# Designing a minibinder for a DUF1330 domain-containing protein

The target, a DUF1330 domain-containing protein: MKTKYTLGLSLLAGIAIGGAAIQTLHAQAKPPVYMIAINEVSNEEGYTKEYLPAAQKAINDHGGVYVAAGPGTQVAGSLPNGRVVILRWETMEALQGWRNSPEYQAALKVGEKYAKYNIIAVNGVKQ

The starting binder: GLSEVERTILAYEEAIAQAKEEVKESGEDAKKSGSAKDKRIYQNNIIFLEYLIDSYEDYIRRLQ

A model of the two together, with the target as the first chain:
Amino acid sequence: MKTKYTLGLSLLAGIAIGGAAIQTLHAQAKPPVYMIAINEVSNEEGYTKEYLPAAQKAINDHGGVYVAAGPGTQVAGSLPNGRVVILRWETMEALQGWRNSPEYQAALKVGEKYAKYNIIAVNGVKQ
Amino acid sequence: GLSEVERTILAYEEAIAQAKEEVKESGEDAKKSGSAKDKRIYQNNIIFLEYLIDSYEDYIRRLQ
Repeated sequence: MKTKYTLGLSLLAGIAIGGAAIQTLHAQAKPPVYMIAINEVSNEEGYTKEYLPAAQKAINDHGGVYVAAGPGTQVAGSLPNGRVVILRWETMEALQGWRNSPEYQAALKVGEKYAKYNIIAVNGVKQ
Repeated sequence: GLSEVERTILAYEEAIAQAKEEVKESGEDAKKSGSAKDKRIYQNNIIFLEYLIDSYEDYIRRLQ
């Protein structure tokens, strides 16, 4: 098994067309949408065990891309202390499709018992 | 015997160890994947697992 599929994977990995072509196409593409969430978690166990796995699955199913995730570091101002997640979406429609999906809404209903959600979205700039 | 807090800490430490192993496996799977969709999913999973590890380590520190 490994020999047959290893040769196929090696041939695909040896083609550099994807990297250069993708960069060229991305330079011409419409800018993405970035979603920034600062979630004030009041129950870490419930949030991490019941909300996060379902939310992550919904993100994967709807085309979201993690850009950053983790505790926020306060640099200036007075933002909530919380868990920060930055997702990239191809379009606002994709973001709304995920957020309004039954899959994500079920996860959110669970998560609202454990955290306060503060979320904004912003258009990316043209490259 | 171990206290309830100590048992909780050990459970989270095991979850952390398992998550770290899954990061390695997802990284290898991403390298083997020929699909852009699959690579995105594996990369998402790595970032998610690292977020869980950070969350679990932080929770353990607060229990101590």

All structures and changes in binding described here are computational predictions, not experimental observations.

## The binder's two helices and connecting loop

What happens when the binder takes Gly34→Trp in its loop and Tyr51→Thr in helix 2?

The candidate is inferior by the score, so the starting binder remains the parent sequence. Neither can be placed reliably on the target, which leaves no contacts to explain the result. Losing a flexible loop glycine or a broad aromatic side chain could each be costly.

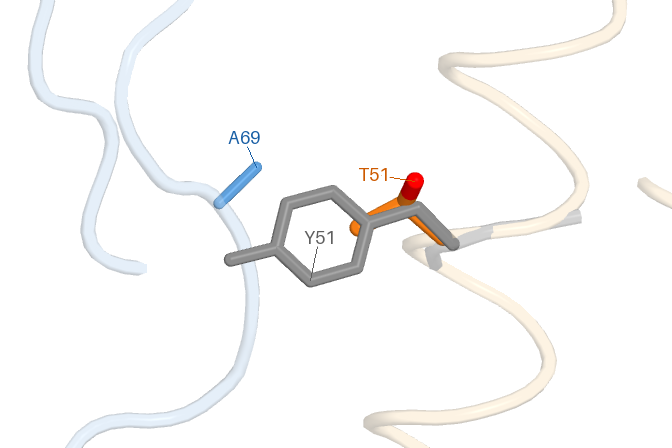
Tyr51→Thr near target Ala69, with the old binder laid onto the new pose, the old side chain gray, the new one orange and target residues blue. The close-ups each come from a single predicted structure, whose polar contacts are dashed; the discussion ignores those that don't recur across predictions.

How does Ala19→Thr, in binder helix 1, compare with the parent sequence?

The two are about level by the score, and the mutation is not kept. Threonine adds a hydroxyl group and a branched side chain, but finds no lasting partner on the target.

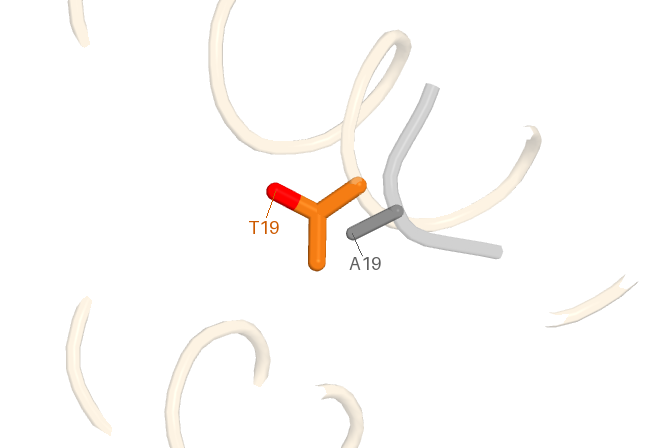
Ala19→Thr, with no target residue close enough to draw.

What comes of pairing Ile47→Tyr with Tyr51→Asp in binder helix 2?

By the score, the pair is inferior and is dropped. These positions lie a helical turn apart, so one face gains both a ring and a negative charge while losing its original side chains. The binding arrangement remains uncertain, and neither mutation can be singled out.

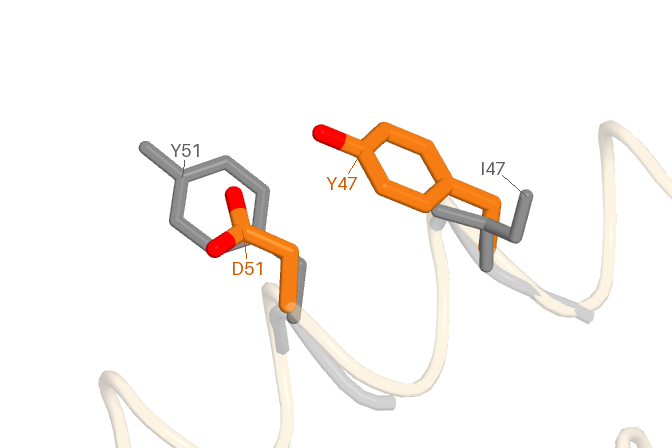
Tyr51→Asp and Ile47→Tyr, with the old binder laid onto the new pose and no target residue near enough to draw.

Further along helix 2, how do Tyr56→Phe and Leu63→Ala fare?

This candidate is inferior by the score and is set aside. One mutation removes a hydroxyl, and the other trims a hydrophobic side chain near the binder's end. With no dependable placement before or after, the cause is unclear.

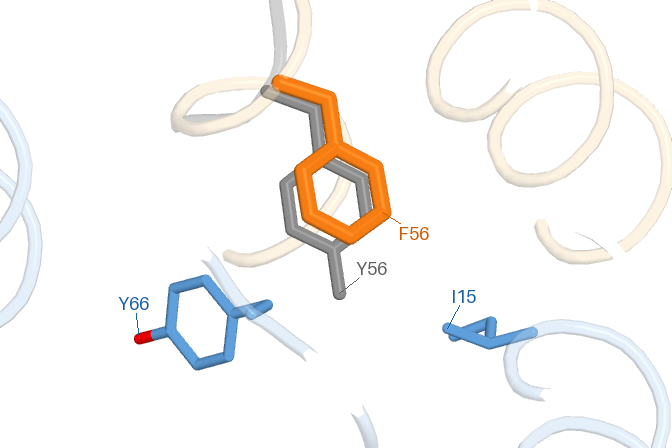
Tyr56→Phe with target Ile15 and Tyr66, the old binder laid onto the new pose.

Does Arg62→His, near the end of binder helix 2, make a difference?

The score is essentially unchanged, and the parent sequence keeps its arginine. Histidine is shorter and usually uncharged, and here it makes no consistent contact with the target.

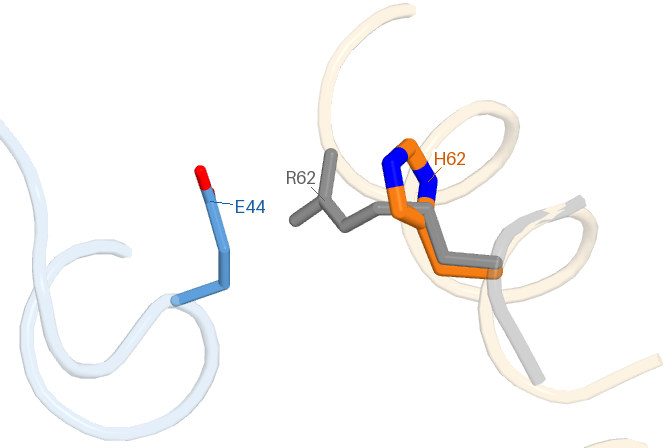
Arg62→His with target Glu44.

## In and around the middle of helix 2

What is the effect of Asn44→Asp together with Ser55→Ala?

The result is inferior by the score, so both mutations are discarded. Aspartate replaces an amide that can donate hydrogen bonds with a charged acceptor, and alanine removes a hydroxyl. Either could matter, but neither binder docks clearly enough to tell.

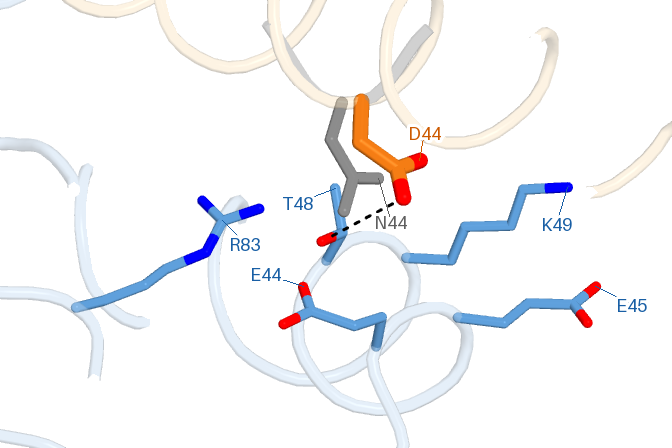
Asn44→Asp with target Glu44, Glu45, Thr48, Lys49 and Arg83, the old binder laid onto the new pose.

Where do Tyr42→Leu and Asn45→Asp leave the binder?

It is roughly equal to the parent sequence by the score, and neither mutation is retained. The parent has no settled position, whereas in this candidate binder Asp45 hydrogen-bonds to Gln56 and Asn60 on a target helix. Binder Leu42 has no regular partner. Plausible hydrogen bonds alone do not guarantee stronger predicted binding.

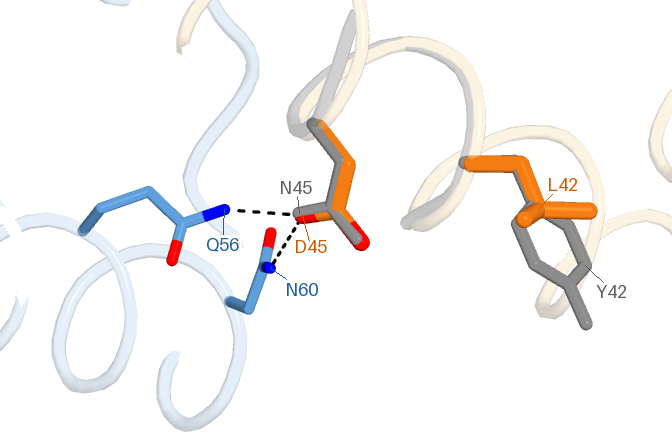
Asn45→Asp and Tyr42→Leu with target Gln56 and Asn60.

What does Phe48→Thr do on its own?

It makes the candidate inferior by the score, so binder Phe48 stays. Neither version yields trustworthy contacts. Threonine offers much less hydrophobic surface than phenylalanine and is less comfortable in a helix, either of which might account for the decline.

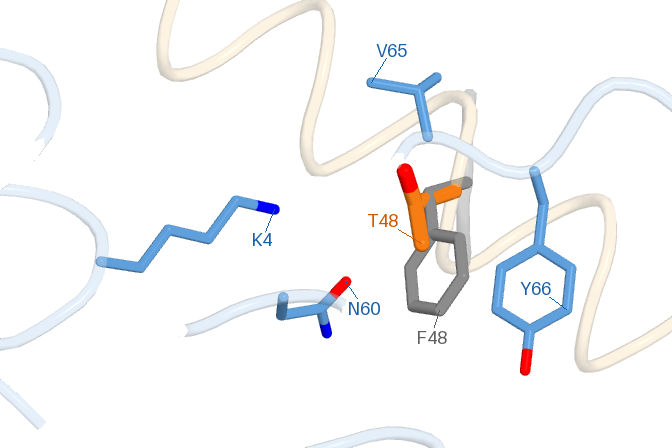
Phe48→Thr with target Lys4, Asn60, Val65 and Tyr66, the old binder laid onto the new pose.

How does the binder respond to Glu4→Lys in helix 1 plus Gln43→Arg in helix 2?

The candidate is superior by the score and becomes the parent sequence, carrying both mutations forward. Where the earlier binder had no reliable placement, binder Arg43 now hydrogen-bonds to the backbone of Tyr66 on a target strand. Arginine's reach and hydrogen-bond donors suit an exposed backbone carbonyl. Binder Lys4 makes no persistent contact, but both mutations add positive charge, and this comparison cannot divide the credit.

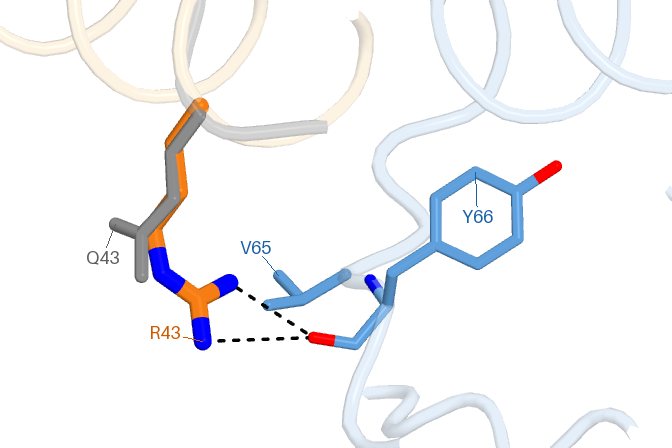
Gln43→Arg with target Val65 and Tyr66.

## The helix ends flanking the loop

What follows from the charge reversal Lys37→Asp, early in binder helix 2?

By the score it is superior, and Asp37 joins the parent sequence. The binder shifts on the target, yet neither lysine nor aspartate holds a steady contact, so direct interactions do not explain the gain. One possibility is that a negative charge stabilizes the helix's amino-terminal end.

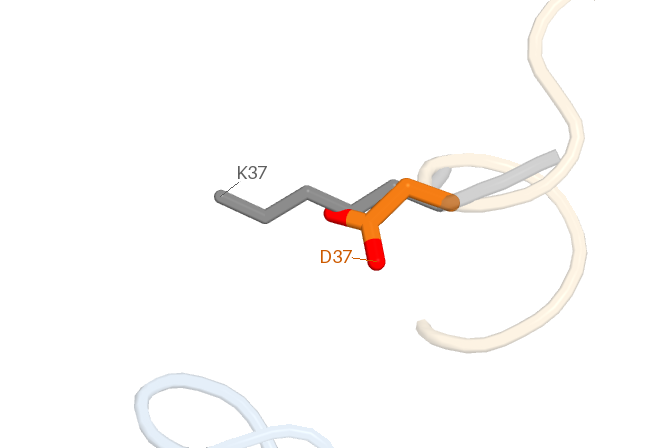
Lys37→Asp, with the old binder laid onto the new pose and no target residue within drawing range.

How does Glu22→Trp in binder helix 1 turn out?

Tryptophan is inferior by the score and is not adopted. Binder Glu22 only grazes target Leu7, and with tryptophan the complex no longer has a well-defined arrangement. A nearby leucine is apparently not enough to make a large hydrophobic ring useful here.

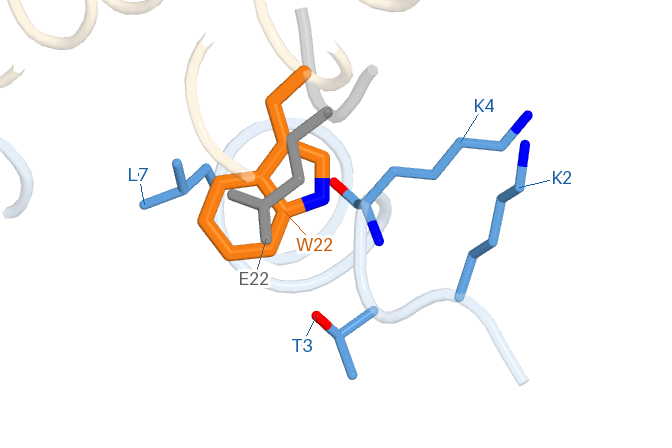
Glu22→Trp with target Lys2, Thr3, Lys4 and Leu7.

What about Ala30→Thr, late in helix 1?

Candidate and parent sequence are comparable by the score, so alanine remains. The binder changes position, but neither side chain engages the target consistently, which fits a site with little direct role in recognition.

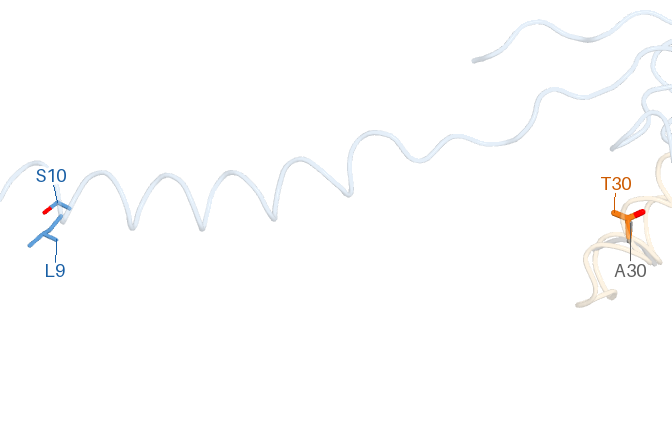
Ala30→Thr with target Leu9 and Ser10.

What happens when Glu22→Trp is combined with the reversion Arg43→Gln?

This candidate is far inferior by the score and is rejected. The parent sequence has a glancing contact from binder Glu22 to target Leu7 and a hydrogen bond from binder Arg43 to the target Tyr66 backbone, while the candidate cannot be placed with confidence. Because Glu22→Trp alone costs less, the extra loss suggests that Arg43 matters, plausibly through that bond.

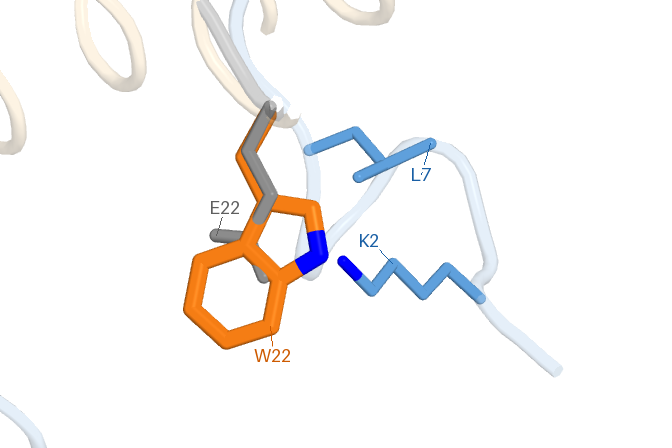
Glu22→Trp with target Lys2 and Leu7, the candidate laid onto the earlier design's pose.

## The early turns of helix 2

Does removing a hydroxyl through Tyr42→Phe change the binder's standing?

The score stays about the same, and tyrosine is retained. Binder Tyr42 rests against target Gly8, whereas Phe42 has no stable contact in a shifted complex. That small packing interaction therefore seems dispensable.

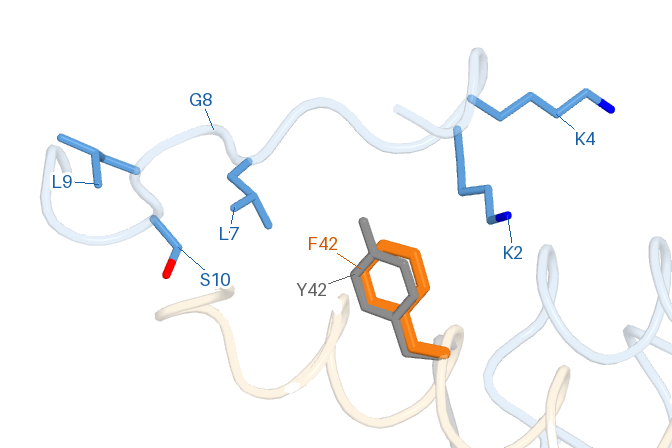
Tyr42→Phe with target Lys2, Lys4, Leu7, Gly8, Leu9 and Ser10.

How do two aromatic mutations, Arg40→Trp and Ile41→Tyr, perform together?

They are far inferior by the score, and neither is kept. In the parent sequence, binder Arg40 hydrogen-bonds to the backbones of target Asn60 and Gly64 and lies against target Gly63 and Val65. Binder Ile41 touches target Asn60. With the two rings, the docking becomes uncertain. This stretch of target, where a helix gives way to a loop, probably suits a flexible hydrogen-bond donor better than rigid bulk, although either mutation could be responsible.

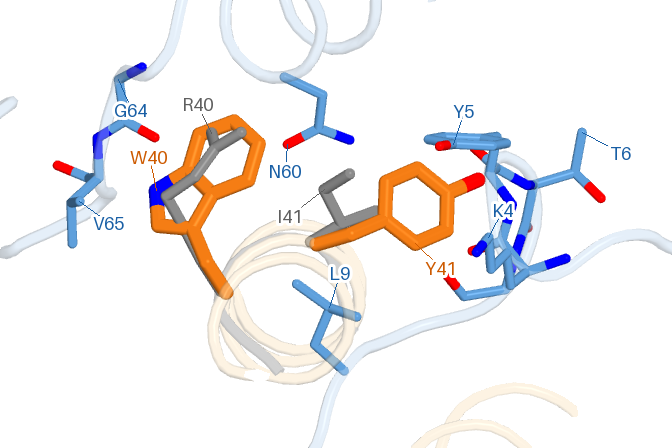
Arg40→Trp and Ile41→Tyr with target residues including Asn60, Gly64 and Val65, the candidate laid onto the earlier design's pose.

What results from Asn44→Leu, which exchanges side chains of similar size?

Leucine is far inferior by the score, so asparagine stays. Binder Asn44 hydrogen-bonds to target Asn60 and to the backbones of target Gly64 and Tyr66, while also packing against that tyrosine. Its amide can both donate and accept hydrogen bonds. Leucine can do neither, and the candidate loses its defined placement, suggesting that this polar network anchors the interface.

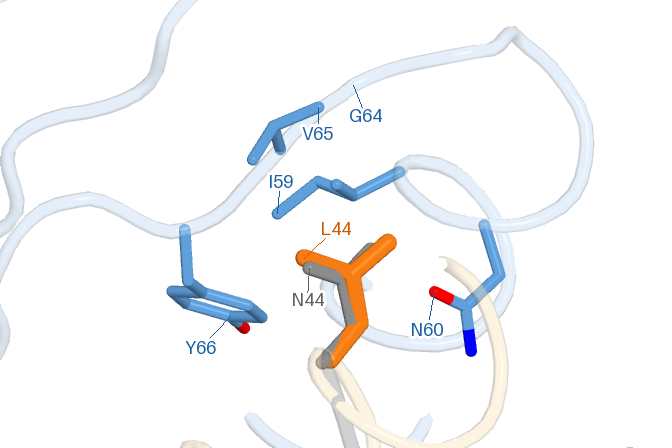
Asn44→Leu with target Ile59, Asn60, Gly64, Val65 and Tyr66, the candidate laid onto the earlier design's pose.

## Late helix 2 and the neighboring face of helix 1

What does Tyr56→Arg in binder helix 2 bring?

The candidate is far superior by the score and becomes the parent sequence. Binder Tyr56 packs against target Thr48, but Arg56 has no steady target partner. Instead the binder repositions, and helix 1 gains contacts: binder Arg7 packs against target Glu45 and forms a salt bridge with it, while binder Thr8 meets target Glu44. The benefit appears indirect, with replacement of the ring perhaps letting helix 1 settle against this acidic patch.

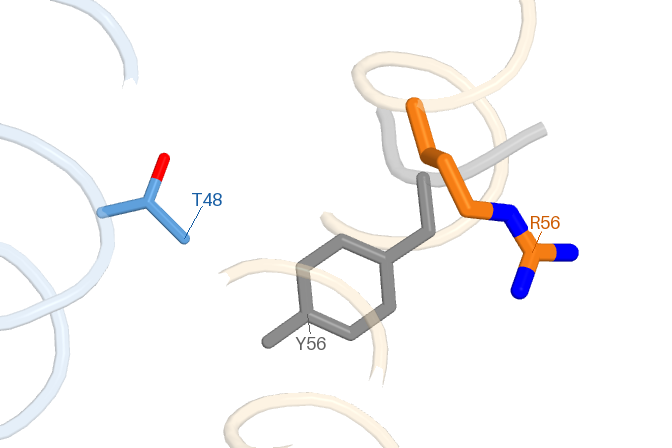
Tyr56→Arg with target Thr48.

How does Thr8→Tyr in helix 1 fare alongside Arg40→Leu in helix 2?

By the score, the combination is far inferior and is dropped. Binder Tyr8 packs against target Glu44 and Glu45, just as threonine does. Binder Leu40 still touches target Val65, but loses arginine's contact with target Gly63 and its hydrogen bonds to the target Asn60 and Gly64 backbones. A new contact between binder Ala11 and target Lys49 does not compensate. The missing bonds are a likely cause, consistent with the Arg40→Trp candidate, though neither comparison isolates position 40.

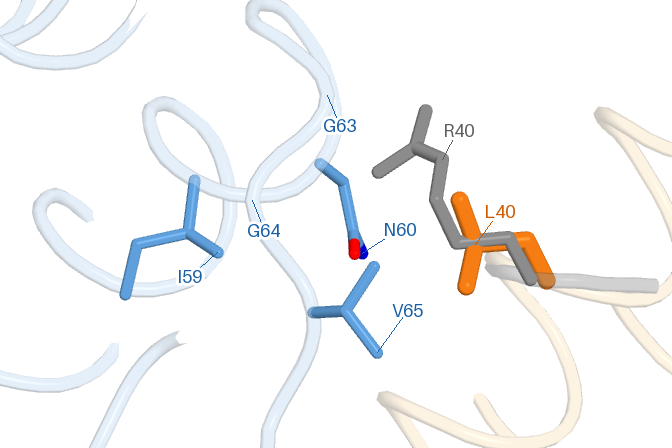
Arg40→Leu with target Ile59, Asn60, Gly63, Gly64 and Val65.

What is the effect of Ser55→Leu in binder helix 2?

It is about even with the parent sequence by the score, so serine remains. Binder Ser55 touches target Arg83 and hydrogen-bonds to it, whereas leucine gives up the bond and packs against target Pro71 and Arg83. Meanwhile binder Tyr51 gains contact with target Val85 and loses it with target Leu52 and Arg83. The gains and losses seem to cancel.

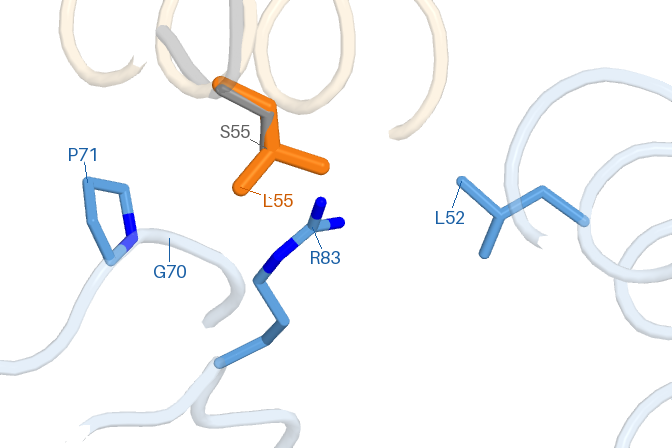
Ser55→Leu with target Leu52, Gly70, Pro71 and Arg83.

## The whole interface

The best design carries Glu4→Lys, Lys37→Asp, Gln43→Arg and Tyr56→Arg. It is far superior to the starting binder by the score, and its interface is predicted with confidence.

Its sequence: GLSKVERTILAYEEAIAQAKEEVKESGEDAKKSGSADDKRIYRNNIIFLEYLIDSREDYIRRLQ

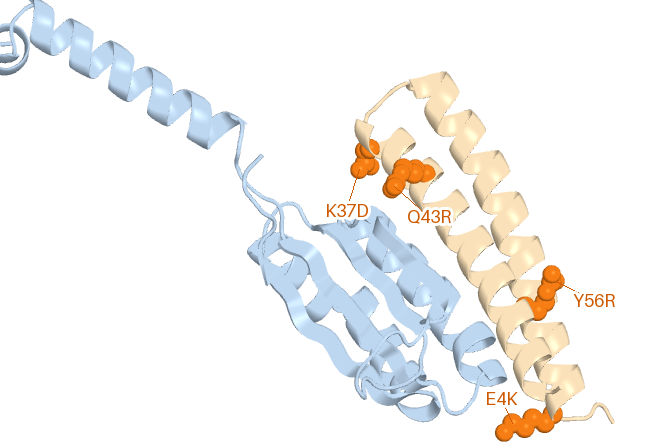
The final complex, with the target pale blue, the binder pale orange and side chains that differ from the start as orange spheres.

The predictions favor a binder whose helix 2 offers hydrogen bonds to target Asn60 and the exposed backbone around target Gly64 and Tyr66. That means long donors at binder Arg40 and Arg43 and a compact amide at Asn44, with binder Asn45 bonding to target Gln56 and Asn60. Beside this network they favor hydrophobic and aromatic packing: binder Ile47 and Phe48 meet target Tyr66, and binder Phe48 and Tyr51 meet target Leu52.

At the target's acidic Glu44 and Glu45, the favored design supplies salt bridges from binder Arg62 and Arg7 respectively, packing from Thr8, and a hydrogen bond from Tyr12. These roles rest mainly on the modelled contacts. Binder Asp37 and Arg56 are favored without steady target contacts, while position 55 accepts serine or leucine.

The predictions argue against tryptophan at binder position 22 and against shrinking Phe48 to threonine. Candidates that shrink Tyr51 also fare poorly, though always with a second mutation. Above all, they favor keeping the backbone-binding side chains at binder positions 40, 43 and 44, and avoiding hydrophobic replacements at 40 and 44.